# Designing a minibinder against a putative bacteriohemerythrin

A phenylalanine lies on a helix of the target, a putative bacteriohemerythrin from Magnetospirillum, with acidic residues nearby. The starting binder, an 82-residue minibinder with three helices, lies across this surface. All structures and binding outcomes here are computed, and none is measured.

Target sequence: MRPEHAILVKRPASGAEAMPLPQWIETLSVGVPLMDLQHRTIIDMLNRLAGSLEAGTSAMIEQGLDDLIEYTRFHFDAEERLMRSCNYPGLDEHQAEHQRLITEIQALRWRGGNAKMARTEIIEILSKWAIHHIVDKDLAYRPYIVAP

Starting binder: PSEREERVRALLREAKEAREELFRLVEEAVARVVSGGDVSELVRRSQAALMKYFKLYREVRDILSPDMSRDEIAEIFRRFLA

Predicted structure:
Amino acid sequence: MRPEHAILVKRPASGAEAMPLPQWIETLSVGVPLMDLQHRTIIDMLNRLAGSLEAGTSAMIEQGLDDLIEYTRFHFDAEERLMRSCNYPGLDEHQAEHQRLITEIQALRWRGGNAKMARTEIIEILSKWAIHHIVDKDLAYRPYIVAP
Amino acid sequence: PSEREERVRALLREAKEAREELFRLVEEAVARVVSGGDVSELVRRSQAALMKYFKLYREVRDILSPDMSRDEIAEIFRRFLA
Repeated sequence: MRPEHAILVKRPASGAEAMPLPQWIETLSVGVPLMDLQHRTIIDMLNRLAGSLEAGTSAMIEQGLDDLIEYTRFHFDAEERLMRSCNYPGLDEHQAEHQRLITEIQALRWRGGNAKMARTEIIEILSKWAIHHIVDKDLAYRPYIVAP
Repeated sequence: PSEREERVRALLREAKEAREELFRLVEEAVARVVSGGDVSELVRRSQAALMKYFKLYREVRDILSPDMSRDEIAEIFRRFLA
């Protein structure tokens, strides 16, 4: 794990096995408060989903995953509009990454229905995906928004 | 089209409008960040548009879920908003 990724995932101090939980920190900012709000919202949804995986009903977990998928689509559409408006040269590659990520999230939901997967594995994969995408892909467009 | 279909179509239309409002707010926010302007009102309005979209999505889901899977409902949204 890269050092900046390690900062974004913390564990309870108790010593009991616990799911890693993503956390918003200012180094994740892409320089647009609307996008930062959406990124924080995704992180909040992941934390609520972690709670449902720990103590929730199957219906709560299914609703949490459905909400996350739909919100992520909405976020990716808004983010692609932003990248187009600032003439970000990596837009095509970023859109392809967005499509791949949506497909992966949907596949996790499908496999959870057809094969046993530990609920902690689901949240770990989604948390790493969100952190990895923001740090490795979304920060790349930041220089095209903030003044040269 | 049935009353149910007309209701769902109306909700989807409202959801599309909320999504388009978000896109306008994103473009305005970029312009203001570049110019060093304050974006606080744009952030608040974008949160309202997101909440409206999410509420409308859940309303459509609740109407359709007795007869459709979550994946089928998501496909309806994707096709309508395309």

Each mutant is made from the baseline, the best design so far, and compared with it. Changes always refer to binder residues.

## Mutant 1

Problem: Could L22F/V43I/R61M cost the binder some of its grip on the target?

Solution: No, the predicted grip tightens greatly, and this mutant becomes the baseline. On helix 1, F22 lays an aromatic ring against target F74 and A78, where leucine sat. On helix 2, the slightly larger I43 keeps valine's contacts with target P33 and L34. M61 gives up arginine's salt bridges to target D66 and D67 and only grazes D66.

Nearby, binder F23 gains target F74, and binder V26 shifts from target L82 to L34 and A78. Fuller nonpolar packing may outweigh the lost salt bridges, but this mutant cannot divide the credit among its changes.

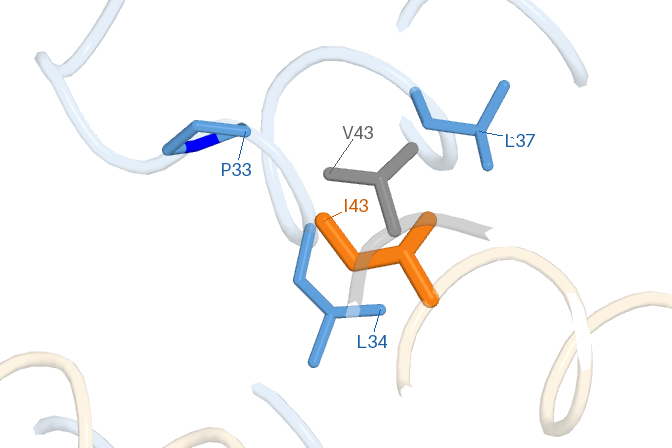
V43I beside target P33, L34 and L37, with the old side chain gray, the new one orange and target residues blue. Throughout, dashed lines are the polar contacts of just the one model drawn; only those that persist from model to model count as bonds in the text.

## Mutant 2

Problem: Is it correct to say that F54Y outperforms the baseline in binding the target?

Solution: No, it is predicted to underperform badly. F54, on helix 2, rests against target D67, E70 and Y71. Tyrosine adds only a hydroxyl, yet the mutant cannot be placed reliably on the target. The ring may sit too snugly to accept a polar group that needs both room and a hydrogen-bond partner.

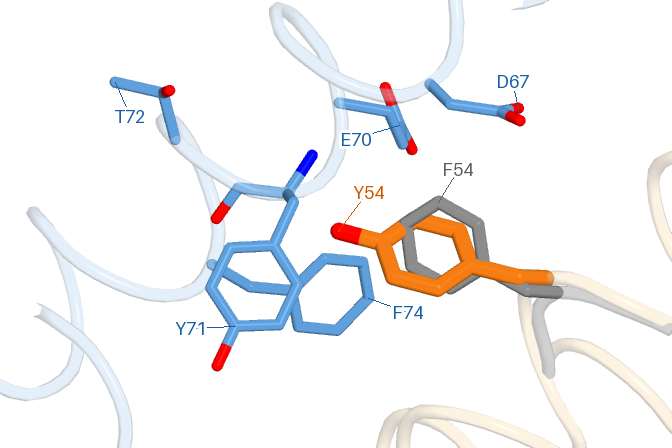
F54Y laid onto the earlier design's pose, near target D67, E70, Y71 and F74.

## Mutant 3

Problem: Is F22L/F54Y/R70P worth pursuing for binding?

Solution: No, predicted binding is far worse, and no dependable complex emerges. The mutant removes the ring facing target F74 and A78 and repeats F54Y. It also replaces R70, which forms a salt bridge with target D66 and a hydrogen bond with Q63. Proline can do neither and may distort helix 3. Since F54Y is so damaging alone, the other changes cannot be judged here.

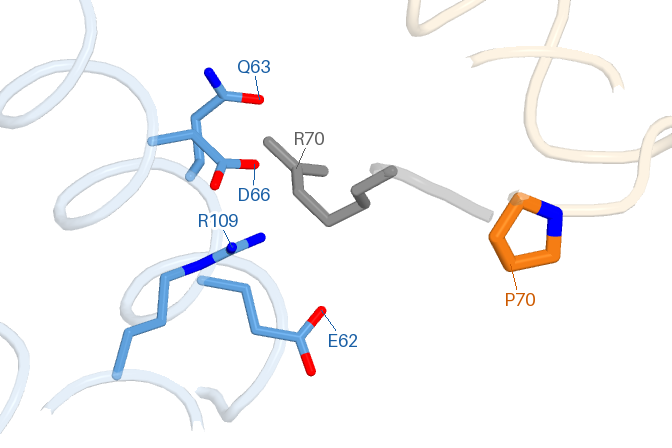
R70P laid onto the earlier design's pose, near target E62, Q63, D66 and R109.

## Mutant 4

Problem: What consequence does L50H have for binding to the target?

Solution: Predicted binding becomes much weaker. L50, on helix 2, nestles against the rings of target Y71 and F74. With histidine there, the binder's placement is uncertain. A flat, polar imidazole is probably a poor substitute for a branched hydrocarbon on this aromatic surface.

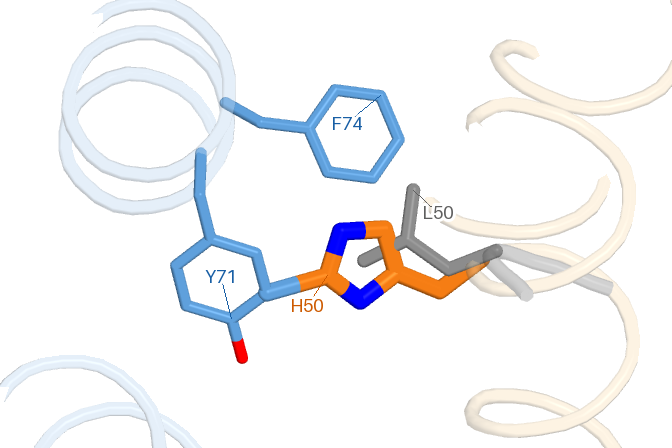
L50H beside target Y71 and F74.

## Mutant 5

Problem: Could F23T/L50Y/D71P loosen the binder's hold on the target?

Solution: Yes, the modelled hold loosens sharply, with no trustworthy arrangement of the two proteins. On helix 1, small, polar threonine replaces a ring that spans target F74, D77 and R81. Tyrosine brings extra bulk to the site beside target Y71 and F74, while proline removes the salt bridge from binder D71, on helix 3, to target R109. Any of these could contribute.

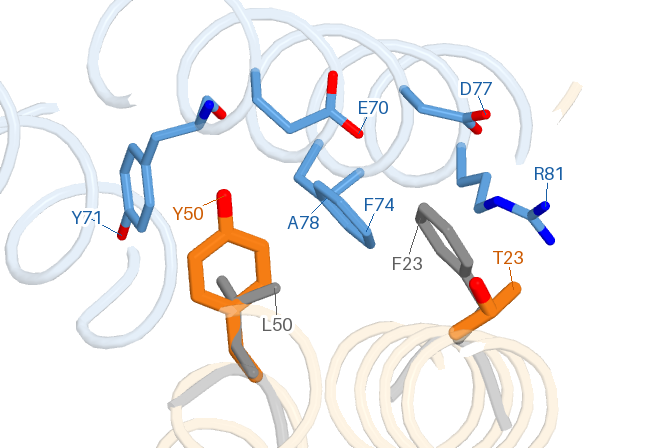
L50Y and F23T laid onto the earlier design's pose, near target Y71, F74, D77 and R81.

## Mutant 6

Problem: Is it correct to say that V26A binds the target better than the baseline?

Solution: No, it is predicted to fall far short. V26, on helix 1, touches target L34 and A78, and the alanine mutant finds no convincing fit. Alanine generally suits a helix, so the likelier cause is a gap left in the nonpolar interface by the shorter side chain.

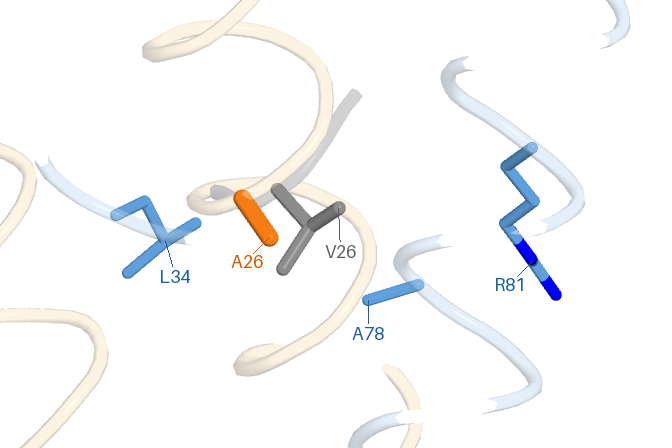
V26A beside target L34, A78 and R81.

## Mutant 7

Problem: Is V34R worth pursuing for binding?

Solution: Yes, it is predicted to bind better and is carried forward in the baseline. V34, on helix 1, only brushes target S85 and C86. The longer arginine reaches toward target Y144, I145, A147 and P148, but its contact is also faint. A flexible, charged side chain may suit this edge of the interface, although the contacts do not explain the gain.

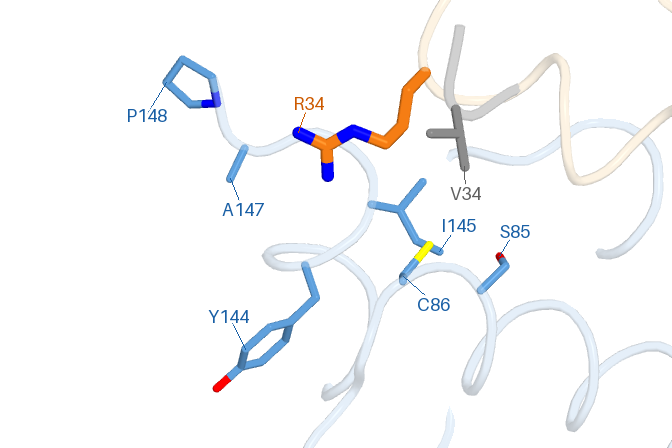
V34R near target S85, C86, Y144, I145, A147 and P148.

## Mutant 8

Problem: What does F23D do to binding?

Solution: Predicted binding weakens greatly. F23 covers target F74, D77, A78 and R81, whereas aspartate holds no lasting contact, even with the positively charged R81. Binder Y53 also loses its hydrogen bond to target E70. The loss of a broad nonpolar surface probably matters, and a negative charge near target D77 may add to the cost.

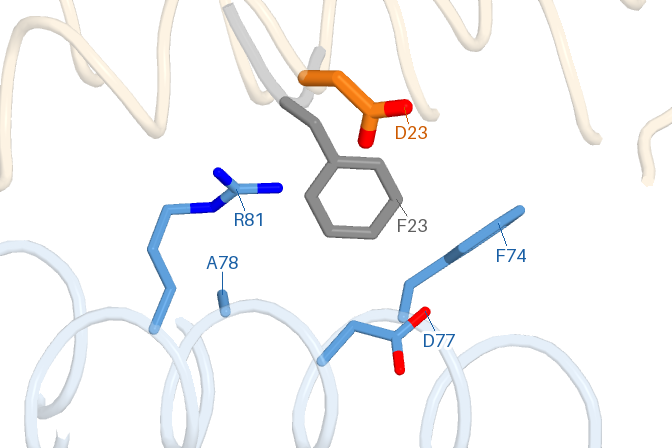
F23D near target F74, D77, A78 and R81.

## Mutant 9

Problem: Could V33Q/F54A/D71Q cost the binder some of its grip?

Solution: Yes, the computed grip is much looser, and the binding position is unresolved. Polar glutamine replaces the helix 1 valine that touches target V32. Alanine removes the ring lying against target D67, E70 and Y71, and neutral Q71 cannot keep the salt bridge to target R109. With both packing and charge pairing altered, no single change can take the blame.

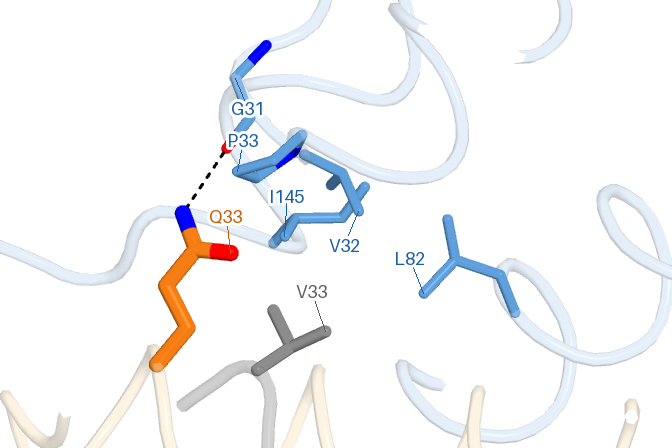
V33Q near target V32, P33, L82 and I145.

## Mutant 10

Problem: Is it correct to say that F22L outperforms the baseline?

Solution: No, its predicted binding is far poorer. Restoring the starting leucine keeps contact with target F74 but loses A78. Helix 1 also settles differently: binder V26 leaves target L34 and A78 for L82, and binder V33 loses target V32. New contacts from binder A29 and R34 do not compensate.

This reversal isolates one change from mutant 1. It suggests that the F22 ring both fills space and helps seat its helix.

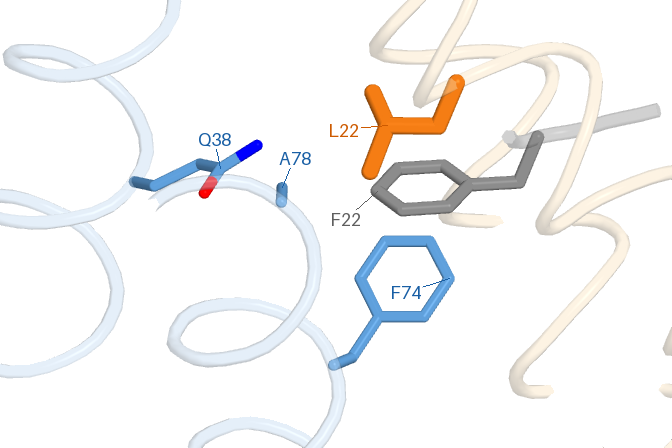
F22L beside target Q38, F74 and A78.

## Mutant 11

Problem: Is E27Y worth pursuing for binding?

Solution: No, it is expected to bind much worse. E27, on helix 1, lies against target R81 and forms a salt bridge with it. Tyrosine can stack on arginine in principle, but this mutant yields no credible docking. The site seems to prefer glutamate's opposite charge to a bulky, neutral ring.

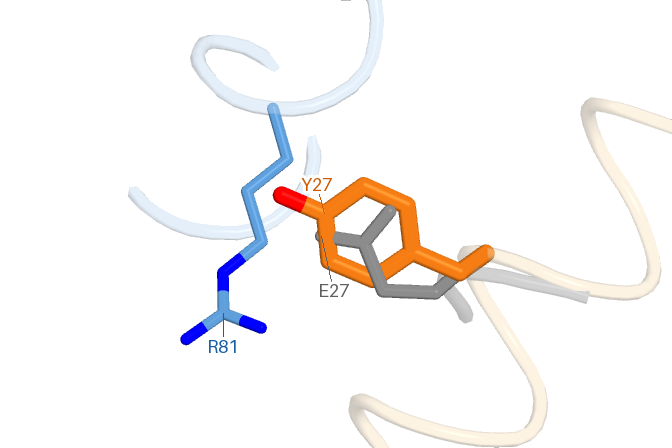
E27Y beside target R81.

## Mutant 12

Problem: What consequence does R19K have for binding?

Solution: Essentially none; predicted binding is about the same, and the baseline keeps R19. On helix 1, this arginine leans on target F74 and forms a salt bridge with D77. Lysine retains the F74 contact but not the bridge. That charge pair therefore seems to add little, while either long side chain can rest against the ring.

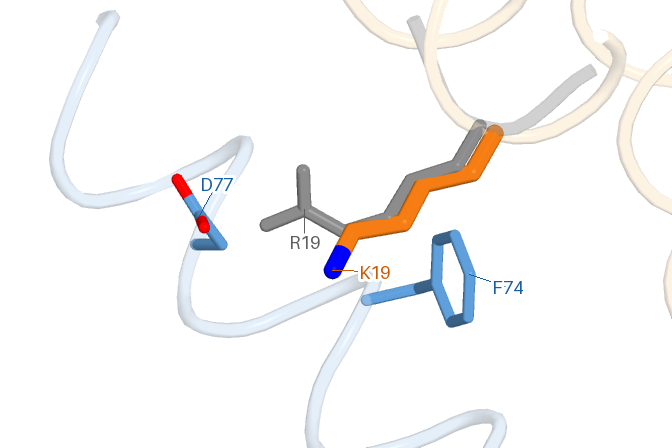
R19K beside target F74 and D77.

## Mutant 13

Problem: Could V26L/Q47E/L50H weaken the binder's grip on the target?

Solution: Yes, the predicted grip weakens greatly. Binder L26 keeps target L34 and A78 and adds M35. On helix 2, E47 touches target L37 as glutamine did, while H50 stays against Y71 and F74 and gains a hydrogen bond to Q38. However, binder F23 loses target F74, and binder E27 loses its salt bridge to R81.

L50H is harmful alone, so it may account for the drop despite the new hydrogen bond. The separate effects of V26L and Q47E remain unknown.

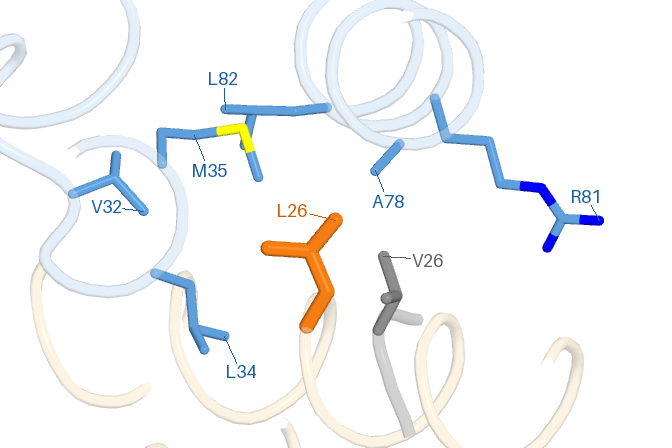
V26L near target L34, M35, A78 and L82.

## Mutant 14

Problem: Is it correct to say that R19K/F22L/V33K binds better than the baseline?

Solution: No, it is predicted to bind far worse, and its orientation on the target is unclear. The changes, all on helix 1, remove the arginine paired with target D77, shrink the side chain facing F74 and A78, and put a charge beside nonpolar V32. Alone, R19K is neutral and F22L is very costly, so F22L could explain the result without any effect from V33K.

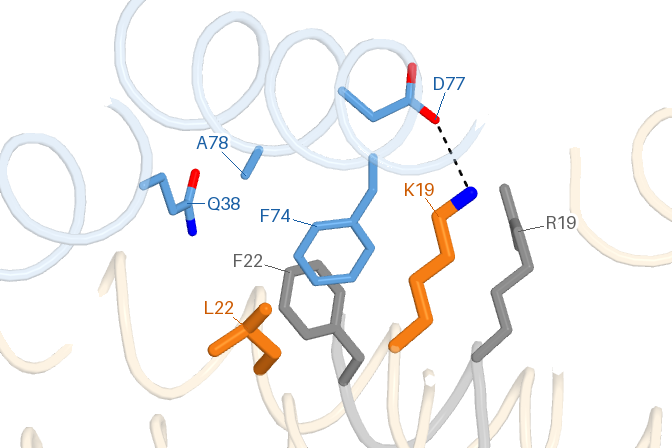
R19K and F22L near target F74, D77 and A78.

## Mutant 15

Problem: Is A31E/R34V/L50M worth pursuing for binding?

Solution: No, modelled binding is much worse. Position 31, on helix 1, has no regular target contact as either alanine or glutamate. V34 only skims target I145, and M50 meets Y71 and F74 as leucine did. Elsewhere, binder F23 loses target F74 and binder V33 loses V32.

Undoing the helpful V34R probably costs something, and flexible methionine may fit less well than leucine. The contacts do not settle which change matters most.

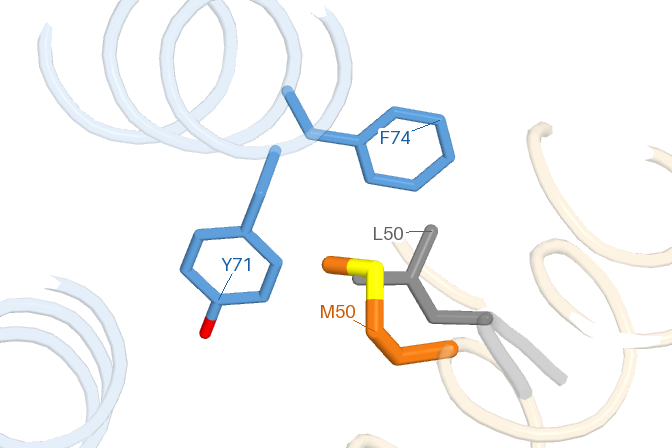
L50M beside target Y71 and F74.

## Mutant 16

Problem: How does V33F/S46Q/R70K affect binding?

Solution: Predicted binding becomes far weaker. Binder F33 extends beyond target V32 to P33 and I145, and Q46, on helix 2, presses on target L34 where serine hardly reached. K70 keeps the salt bridges to target E62 and D66 and sheds the close approach to like-charged R109, but loses arginine's packing and its hydrogen bond to Q63.

Those losses, or crowding by the larger side chains, could be responsible. Touching more of the target does not guarantee a better fit.

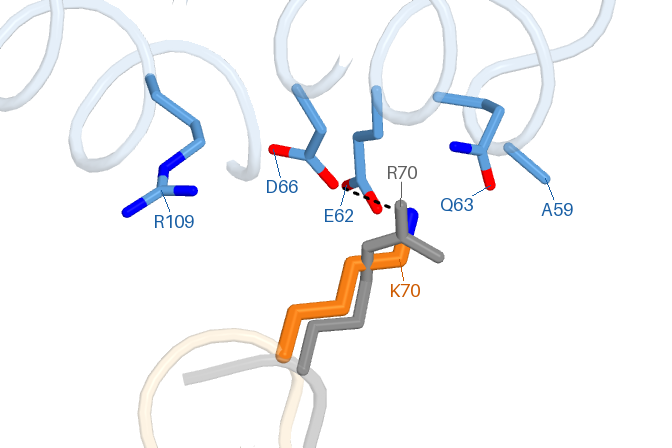
R70K near target E62, Q63, D66 and R109.

## Mutant 17

Problem: Could L50H cost the binder some of its grip now that the baseline carries R34?

Solution: Yes, the predicted grip again loosens sharply. Replacing the leucine against target Y71 and F74 leaves no reliable binding geometry, as in mutant 4. The gain from R34 does not appear to offset a polar ring at this site.

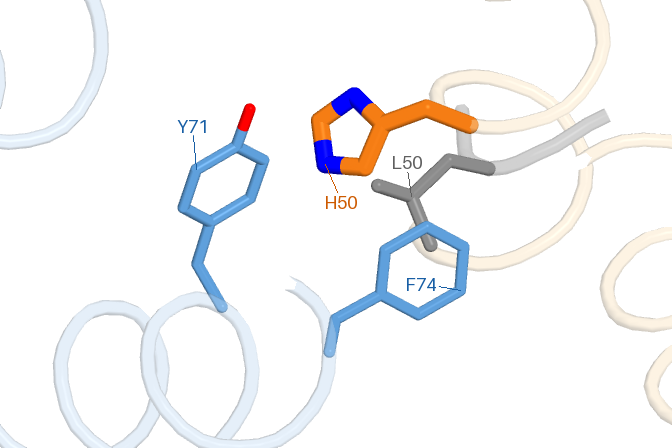
L50H next to target Y71 and F74.

## The best design

The best design is mutant 7, which carries L22F/V34R/V43I/R61M. It is predicted to bind far better than the starting binder, with a confidently modelled interface.

Final binder: PSEREERVRALLREAKEAREEFFRLVEEAVARVRSGGDVSELIRRSQAALMKYFKLYREVMDILSPDMSRDEIAEIFRRFLA

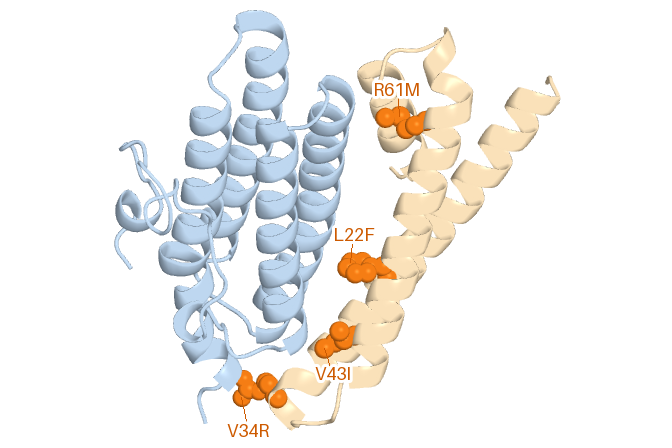
The whole final complex, with the target pale blue, the binder pale orange and side chains that differ from the start as orange spheres.

## What this target wants from a binder

The predictions favor close nonpolar packing around target F74, Y71, A78 and L34. Single changes support phenylalanine at binder positions 22, 23 and 54, leucine at 50 and valine at 26. Binder V30, V33, I43 and Y53 extend this surface, though their individual contributions are untested.

At the edges, the predictions favor binder E27 opposite target R81 and arginine over valine at 34, while position 19 accepts arginine or lysine. Binder R58, R70 and D71 pair with target D67, E62 and D66, and R109, respectively, but no mutant isolates these salt bridges.

The changes to avoid, according to the predictions, are smaller side chains at binder positions 22 and 26, aspartate at 23, a neutral ring at 27, and polar groups at 50 or 54, even one as small as a hydroxyl on F54.